# A nanobody against chorismate mutase

Target, chorismate mutase: MPVRGIRGATTVACDQQQDVLASTSELLEQMQRVNSFALPEIAAVLFTATSDIHSVFPARAARNMGWGQVPLLCFQEVETEGALPLCIRILILWNTDLNQDQIKHVYLHGAEILRPDLISE

Starting nanobody, numbered sequentially: QVQLVESGGGLVQAGGSLRLSCAASGSITSVNVNGWYRQAPGKQRELVAAILANGITNYADSVKGRFTISRDNAKNTVYLQMNSLKPGDTAVYYCNLLNLVRKRLNWYWGQGTQVTVSS

Predicted structure:
């Protein structure tokens, strides 16, 4: 059974714990909903936050959702001038027999600009 | 307060070109992202193109190679050059602006401009 990557990204309105946790939970819920994965199938969830986010670890949202058995790790995003601010990215490593082109990535709010080819025509 | 006004839409034959403009006015202290979205009848709004403050551009696959986003910072205006237009490009096109002011992200949207591509 191969490991596939599920990518997600979102923005938060401001760096407050409630806003960070709410936006991260929304993103995780959508990533689970569109891919239909079960938690025992997840090898790890990796989070990045831009340097303007420091009120709470985004991984706390996953623990609050009952993902306590899933390995979680938070990172600071690479800083670049002019990049999207207040941005959380998530990479889920999923044990699945799906092909990579069947994996559905999720981009919400301001992070939609990071995946302009998502919408079907 | 930021106001966005799109212009340059209209009726064009397939294979033709249009240039959309989006002029920003008001209290503009910073711009993090400018984007162009479109919405055809009965469809969800989709991102067409975006340009970040550092000049990086992103395009939907359906328009890559045909559309070009650019920005004139002196005029606070973002453009969408649309070449080789197809009937499937028919939609209302909206520009938007995203900026970070006082540690809060702010979204601004234009009213939209109609683009109609006849076969």
């Amino acid at each position: 059974m191969p490991v596939r990557g599920i990518r997600g990204a979102t923005t938060v309105a401001c760096d407050q714990q409630q806003d960070v946790l709410a936006s991260t939970s929304e993103l995780l819920e959508q990533m689970q909903r569109v891919n239909s994965f079960a938690l025992p199938e997840i090898a790890a969830v990796l989070f990045t936050a831009t340097s303007d986010i420091h009120s709470v670890f985004p991984a706390r949202a996953a623990r609050n959702m009952g993902w306590g058995q899933v390995p979680l790790l938070c990172f600071q995003e690479v800083e670049t001038e002019g990049a999207l601010p207040l941005c959380i990215r998530i990479l889920i490593l999923w044990n699945t027999d799906l092909n990579q082109d069947q994996i559905k990535h999720v981009y919400l709010h301001g992070a939609e600009i990071l995946r302009p080819d998502l919408i079907s025509e | 307060q930021v106001q966005l006004v799109e212009s340059g839409g209209g009726l064009v034959q397939a294979g033709g070109s249009l240039r959309l403009s989006c002029a920003a006015s008001g209290s503009i202290t910073s711009v993090n992202v400018n984007g162009w979205y479109r919405q055809a009848p009965g469809k969800q709004r989709e991102l067409v193109a975006a340009i970040l403050a550092n000049g990086i551009t992103n395009y939907a696959d359906s328009v890559k190679g045909r559309f070009t986003i650019s920005r004139d910072n002196a005029k606070n205006t973002v453009y969408l050059q649309m070449n080789s237009l197809k009937p499937g490009d028919t939609a209302v096109y909206y520009c938007n602006l995203l900026n970070l002011v006082r540690k809060r992200l702010n979204w601004y949207w234009g009213q939209g401009t109609q683009v109609t591509v006849s076969s």

All structures and outcomes here are predictions and may not reflect real binding.

## The CDRs and the target's C-terminal region

The first variant makes V101P and W107S in the binder's CDR3. V101 has no steady contact, while W107 lies against target H109 and G110. The bottom line is poorer predicted binding, so the start remains the running best. Neither new residue holds the target. Binder L98 reaches target G110, but binder L105 loses target L86. Removing the indole surface is a plausible cause, though proline could also distort the loop.

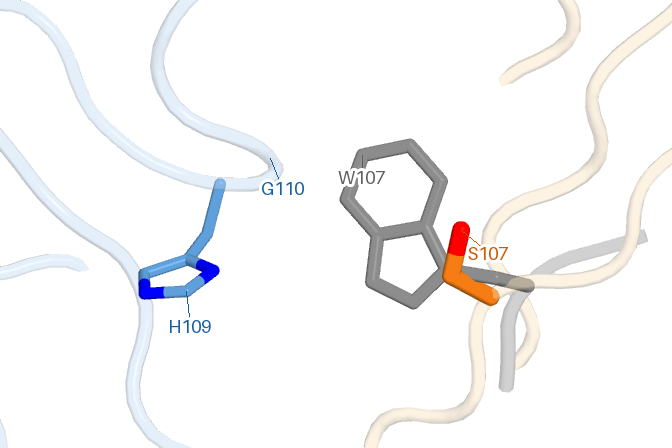
W107S near target H109 and G110, with the old side chain gray, the new one orange and target residues blue. In every panel, a dashed line is a polar contact in that particular model; some don't hold up in repeat predictions, and the text doesn't count them.

Next come N58R and Y59F in CDR2, where N58 hydrogen-bonds to the target's I113 backbone and Y59 makes no lasting contact. With these, the modelled complex seems more tightly bound, and both carry forward. R58 hydrogen-bonds to the target's R115 backbone and S120, and rests on L118 and S120. F59 pairs backbones with target I119 and touches E121, while framework L47 gains target L118. Together the substitutions appear to recruit the target's C-terminal tail.

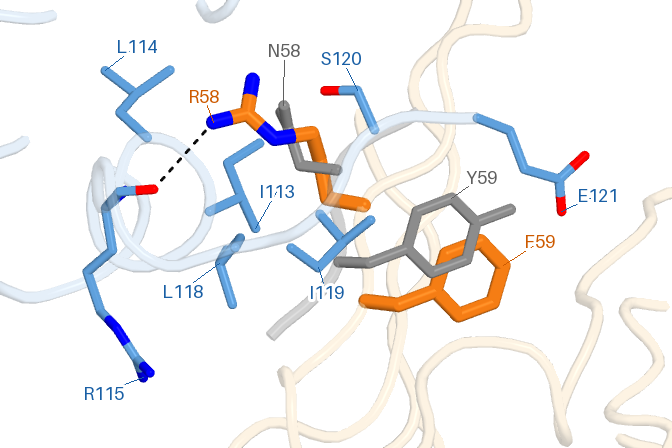
N58R and Y59F with target I113, R115 and L118 through E121.

V33I and W107M alter CDR1's contact with target I113 and CDR3's contact with target H109 and G110. Predicted binding is up against the running best, and both are kept. I33 spans target L84 and I113, M107 retains H109, and binder L98 picks up G110. Binder N32 and L100 lose target P85 and L86, respectively. The extra methyl at 33 may fill a hydrophobic gap, though its effect cannot be separated from methionine's.

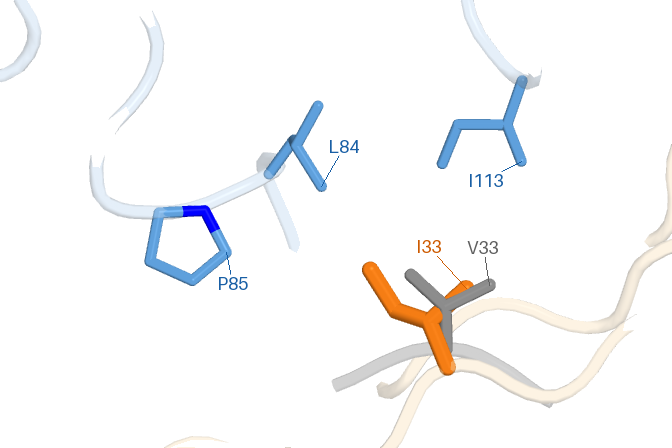
V33I with target L84, P85 and I113.

## Around target I113 and the G82 loop

L52F and K103Y replace a binder leucine resting on target I113 and a lysine grazing target A13, C14 and L86. The pair strongly disfavors predicted binding and is dropped. Both new residues keep the old contacts, and binder A50 adds one with target I113. The contacts do not explain the loss.

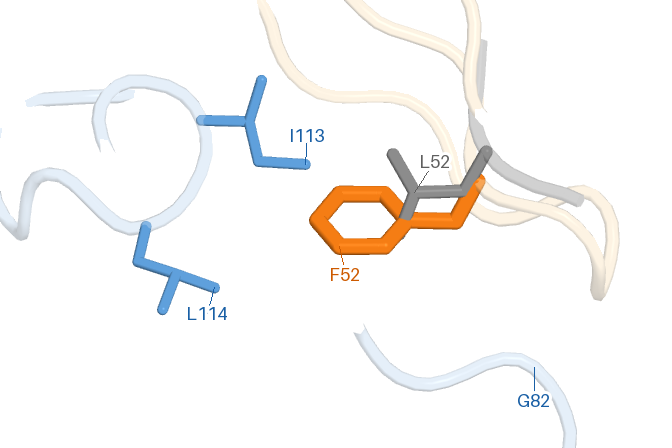
L52F with target G82, I113 and L114.

L52R and T57I change that same leucine and a binder threonine that pairs backbones with target E121. Overall, predicted binding is unaffected, so the running best stays. R52 still meets target I113 and hydrogen-bonds to the G82 backbone, while I57 keeps its pairing and adds packing on E121. However, binder N54 loses its packing on target G82, R58 a bond to the target's I113 backbone, and L98 its contact with target G110. Gains and losses may cancel.

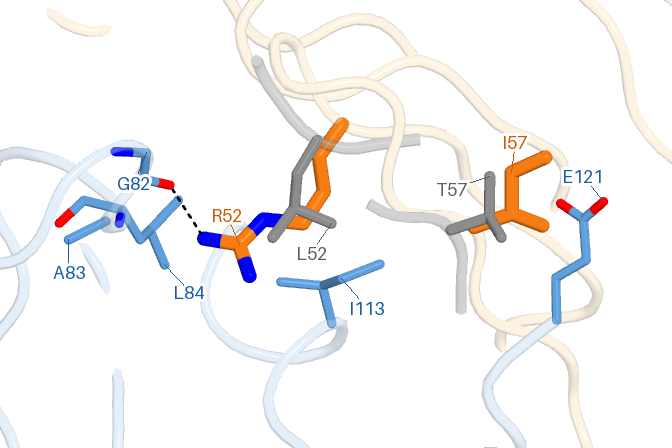
L52R and T57I with target G82, A83, L84, I113 and E121.

I33V and M107K replace the binder residues touching target L84 and I113, and H109, respectively. The modelled complex seems far more loosely bound, and neither is kept. The nanobody takes a different pose, with V33 on target I113 and P116, and K107 against target I119 and salt-bridged to E112. That attractive-looking salt bridge belongs to a poorer arrangement, perhaps reached because the original hydrophobic fit is weakened.

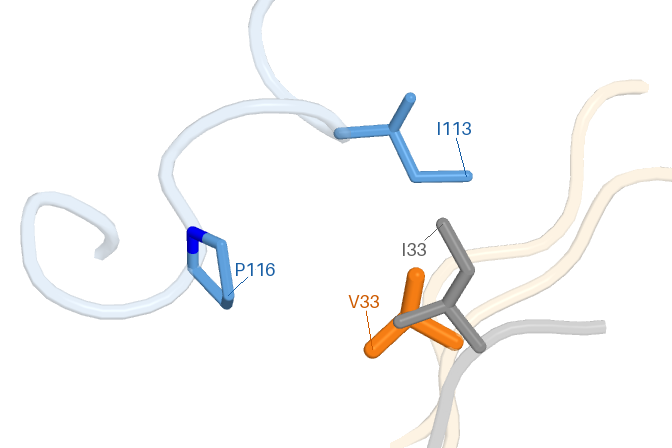
I33V with target I113 and P116, the old binder laid onto the new pose.

## The rim of the interface

R102D reverses the charge of a CDR3 residue with no stable target contact. Predicted binding is flat, and the running best is unchanged. D102 makes no steady contact either, which probably explains the indifference.

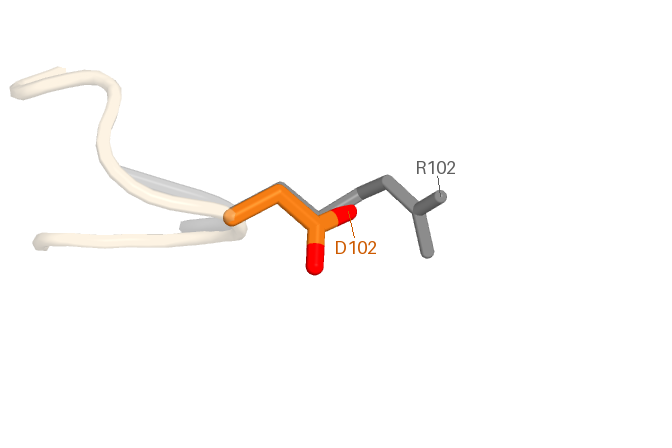
R102D, with no target residue close enough to draw.

N32R changes a CDR1 residue that, in the running best, no longer holds the target. This substitution favors predicted binding and carries forward. R32 lies against target P85, as binder L105 now does too, although binder L98 loses target G110. Arginine's long aliphatic stem probably helps cover the proline ring.

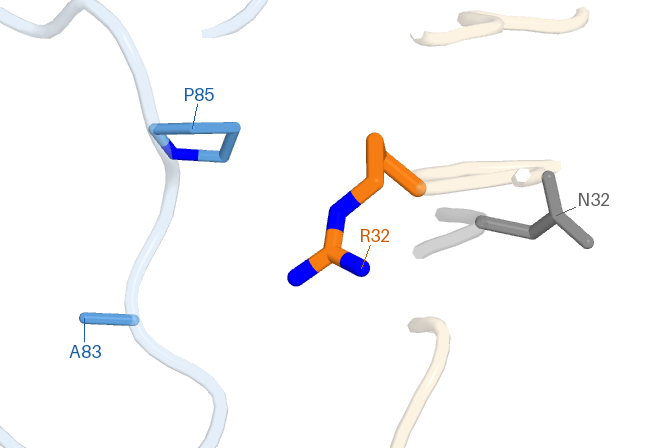
N32R with target A83 and P85.

T57F and V101F add aromatic rings to the binder. T57 now only brushes target I119, S120 and E121, and V101 has no steady partner. The net result is essentially unchanged predicted binding, and neither is retained. F57 pairs backbones with target E121, which needs no ring, and F101 finds no partner.

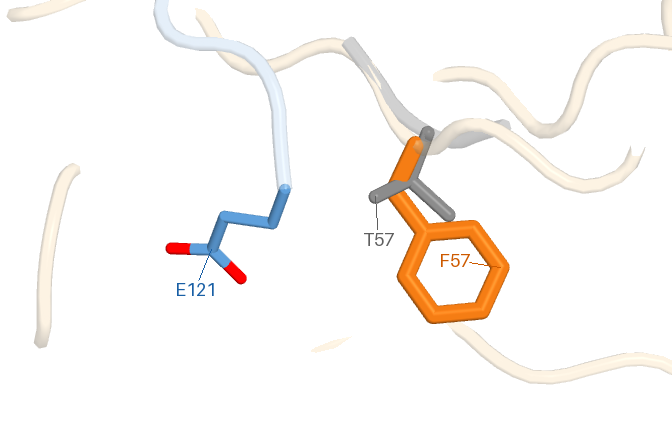
T57F with target E121.

## The CDR3 leucines and the CDR2 arginine

L98F and L105S replace two binder leucines. L98 skims target L84 and G110, while L105 sits on target T11, P85 and L86 and pairs backbones with A13. The modelled complex seems much more loosely bound, so both leucines stay. F98 contacts target T11, L84 and G110, and binder L100 gains target L86. S105 keeps the backbone pairing and hydrogen-bonds to the target's V12 backbone, but loses leucine's packing. That bond may be a poor exchange for buried hydrophobic surface, though F98 could also contribute.

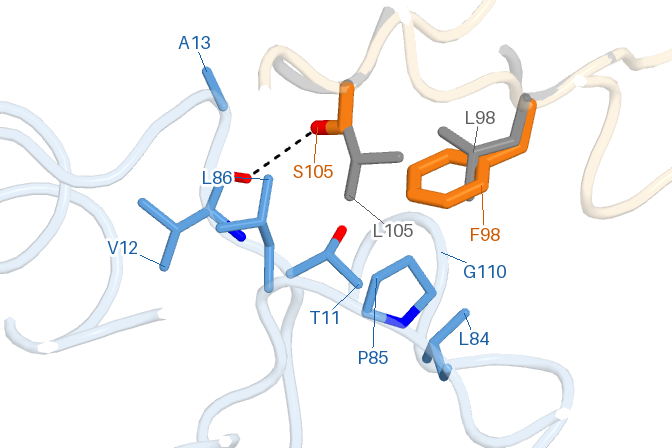
L98F and L105S with target T11, V12, A13, L84, P85, L86 and G110.

R58D and L105V alter that same binder leucine and the arginine, which now bonds to the target's I113 backbone and S120 and rests on L118 and S120. Predicted binding is sharply down, and the variant is discarded. The model cannot place it reliably, so there are no new contacts to interpret. Shortening side chains at two separate anchors may be too much.

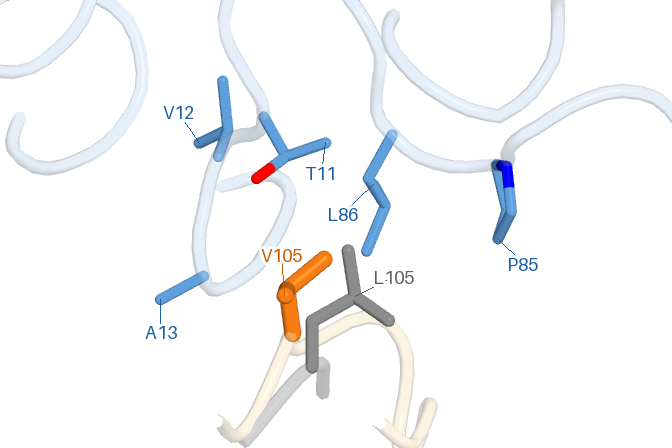
L105V with target T11, V12, A13, P85 and L86, the variant laid onto the earlier design's pose.

L98W and L100V change the binder leucine skimming target L84 and G110 and the one resting on P85. The pair disfavors predicted binding and is not kept. W98 reaches target H109 and G110, but V100 hardly meets P85. Binder L105 trades target P85 and L86 for packing on A13, and binder F59 loses target E121. Thinner cover over P85 and L86 is a likely cause.

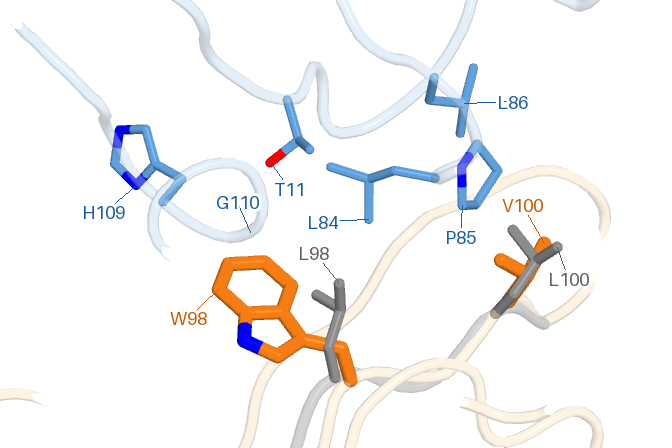
L98W and L100V with target T11, L84, P85, L86, H109 and G110.

R58N and M107E replace the binder's arginine on the target's tail and its methionine on target H109. The upshot is much poorer predicted binding, so the running best stands. N58 keeps hydrogen bonds to target I113 and S120 but loses the packing on L118 and S120. E107 scarcely reaches target H109, and binder L105 loses target P85. Lost packing may explain this, possibly with repulsion between binder E107 and target E112.

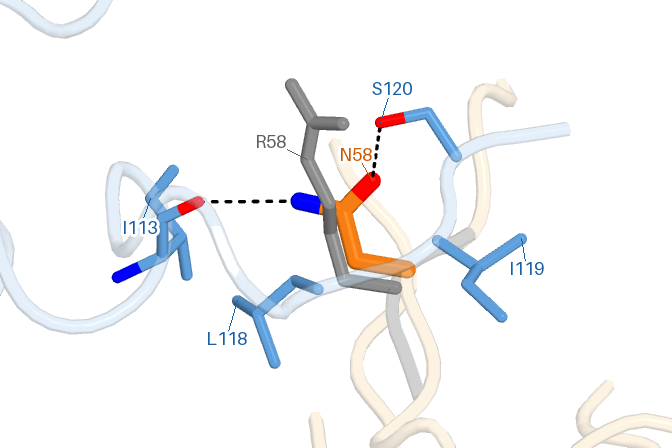
R58N with target I113, L118, I119 and S120.

## Along the target's tail and the P85 loop

T57V swaps a hydroxyl for a methyl on the binder residue brushing target I119 through E121. The modelled complex seems just as tightly bound, and threonine stays. V57 pairs backbones with target E121, as isoleucine and phenylalanine do, suggesting that the side chain matters little.

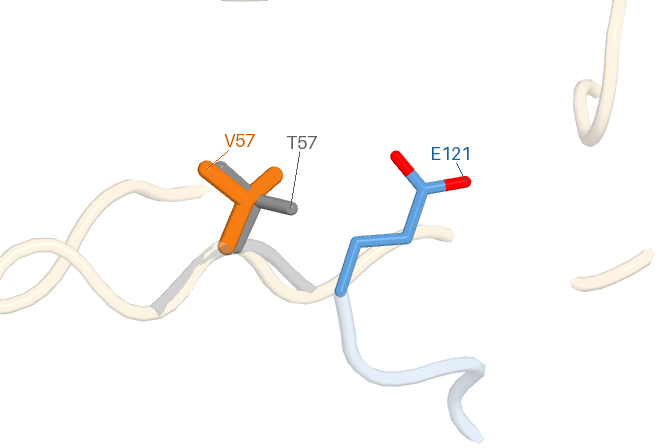
T57V with target E121.

N99L changes a CDR3 residue without a steady partner. Predicted binding is level with the running best, which is retained. L99 also stays clear of the target, so its hydrophobic surface presumably goes unused.

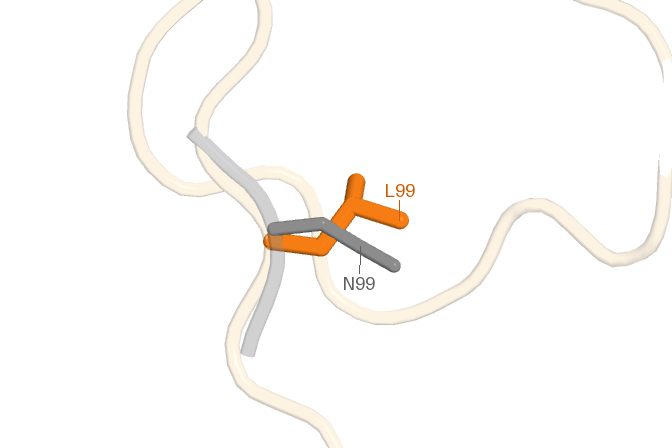
N99L, with no target residue close enough to draw.

R32S and R58E replace the binder arginines on target P85 and on target I113, L118 and S120. The pair disfavors predicted binding and is dropped. S32 still touches P85. E58 rests on target L118 and S120 and hydrogen-bonds to S120, including its backbone, but loses the I113 bond. A carboxylate cannot donate to a backbone carbonyl as arginine can, which may matter, as may serine's smaller surface.

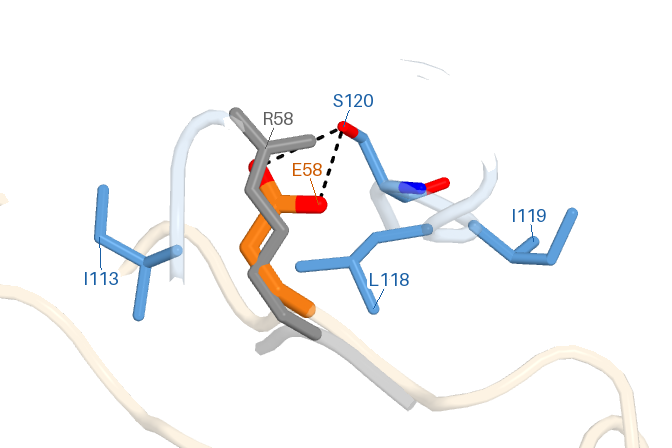
R58E with target I113, L118, I119 and S120.

## What this target wants

The best design carries N32R, V33I, N58R, Y59F and W107M. It has a confidently modelled interface and is predicted to bind far better than the start.

Its sequence: QVQLVESGGGLVQAGGSLRLSCAASGSITSVRINGWYRQAPGKQRELVAAILANGITRFADSVKGRFTISRDNAKNTVYLQMNSLKPGDTAVYYCNLLNLVRKRLNMYWGQGTQVTVSS

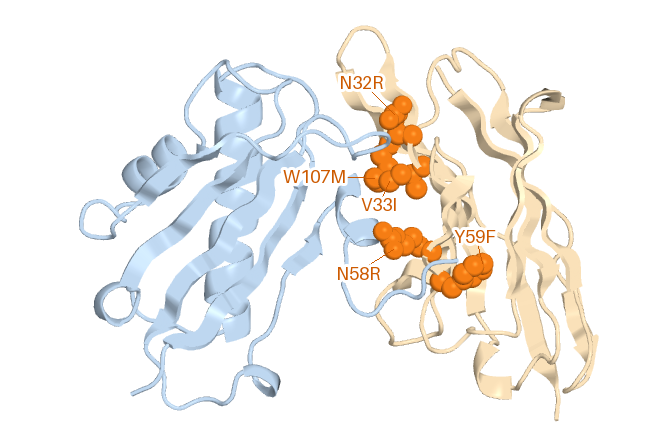
The final complex, with the target pale blue, the binder pale orange and side chains that differ from the start as orange spheres.

The predictions favor aliphatic side chains around target I113, supplied by binder I33, L47 and L52, with framework Y37 hydrogen-bonding to neighboring target E112. They also favor covering the target's P85 loop with binder R32, L100 and L105, the last also pairing backbones with target A13. Of the improving substitutions, only N32R is tested alone.

Along the target's tail, the preference is for a long hydrogen-bond donor at binder 58 that can also pack on target L118, alongside F59's backbone pairing with target I119. At binder 107, a sizeable uncharged side chain such as methionine suits target H109.

The predictions argue against shortening the binder's leucines at 100 and 105, acids at 58, serine or a charge at 107, and aromatic rings at 52, 98 or 103, though all these warnings come from paired substitutions. Binder positions 57, 99 and 102 tolerate the changes tried but offer no predicted gain.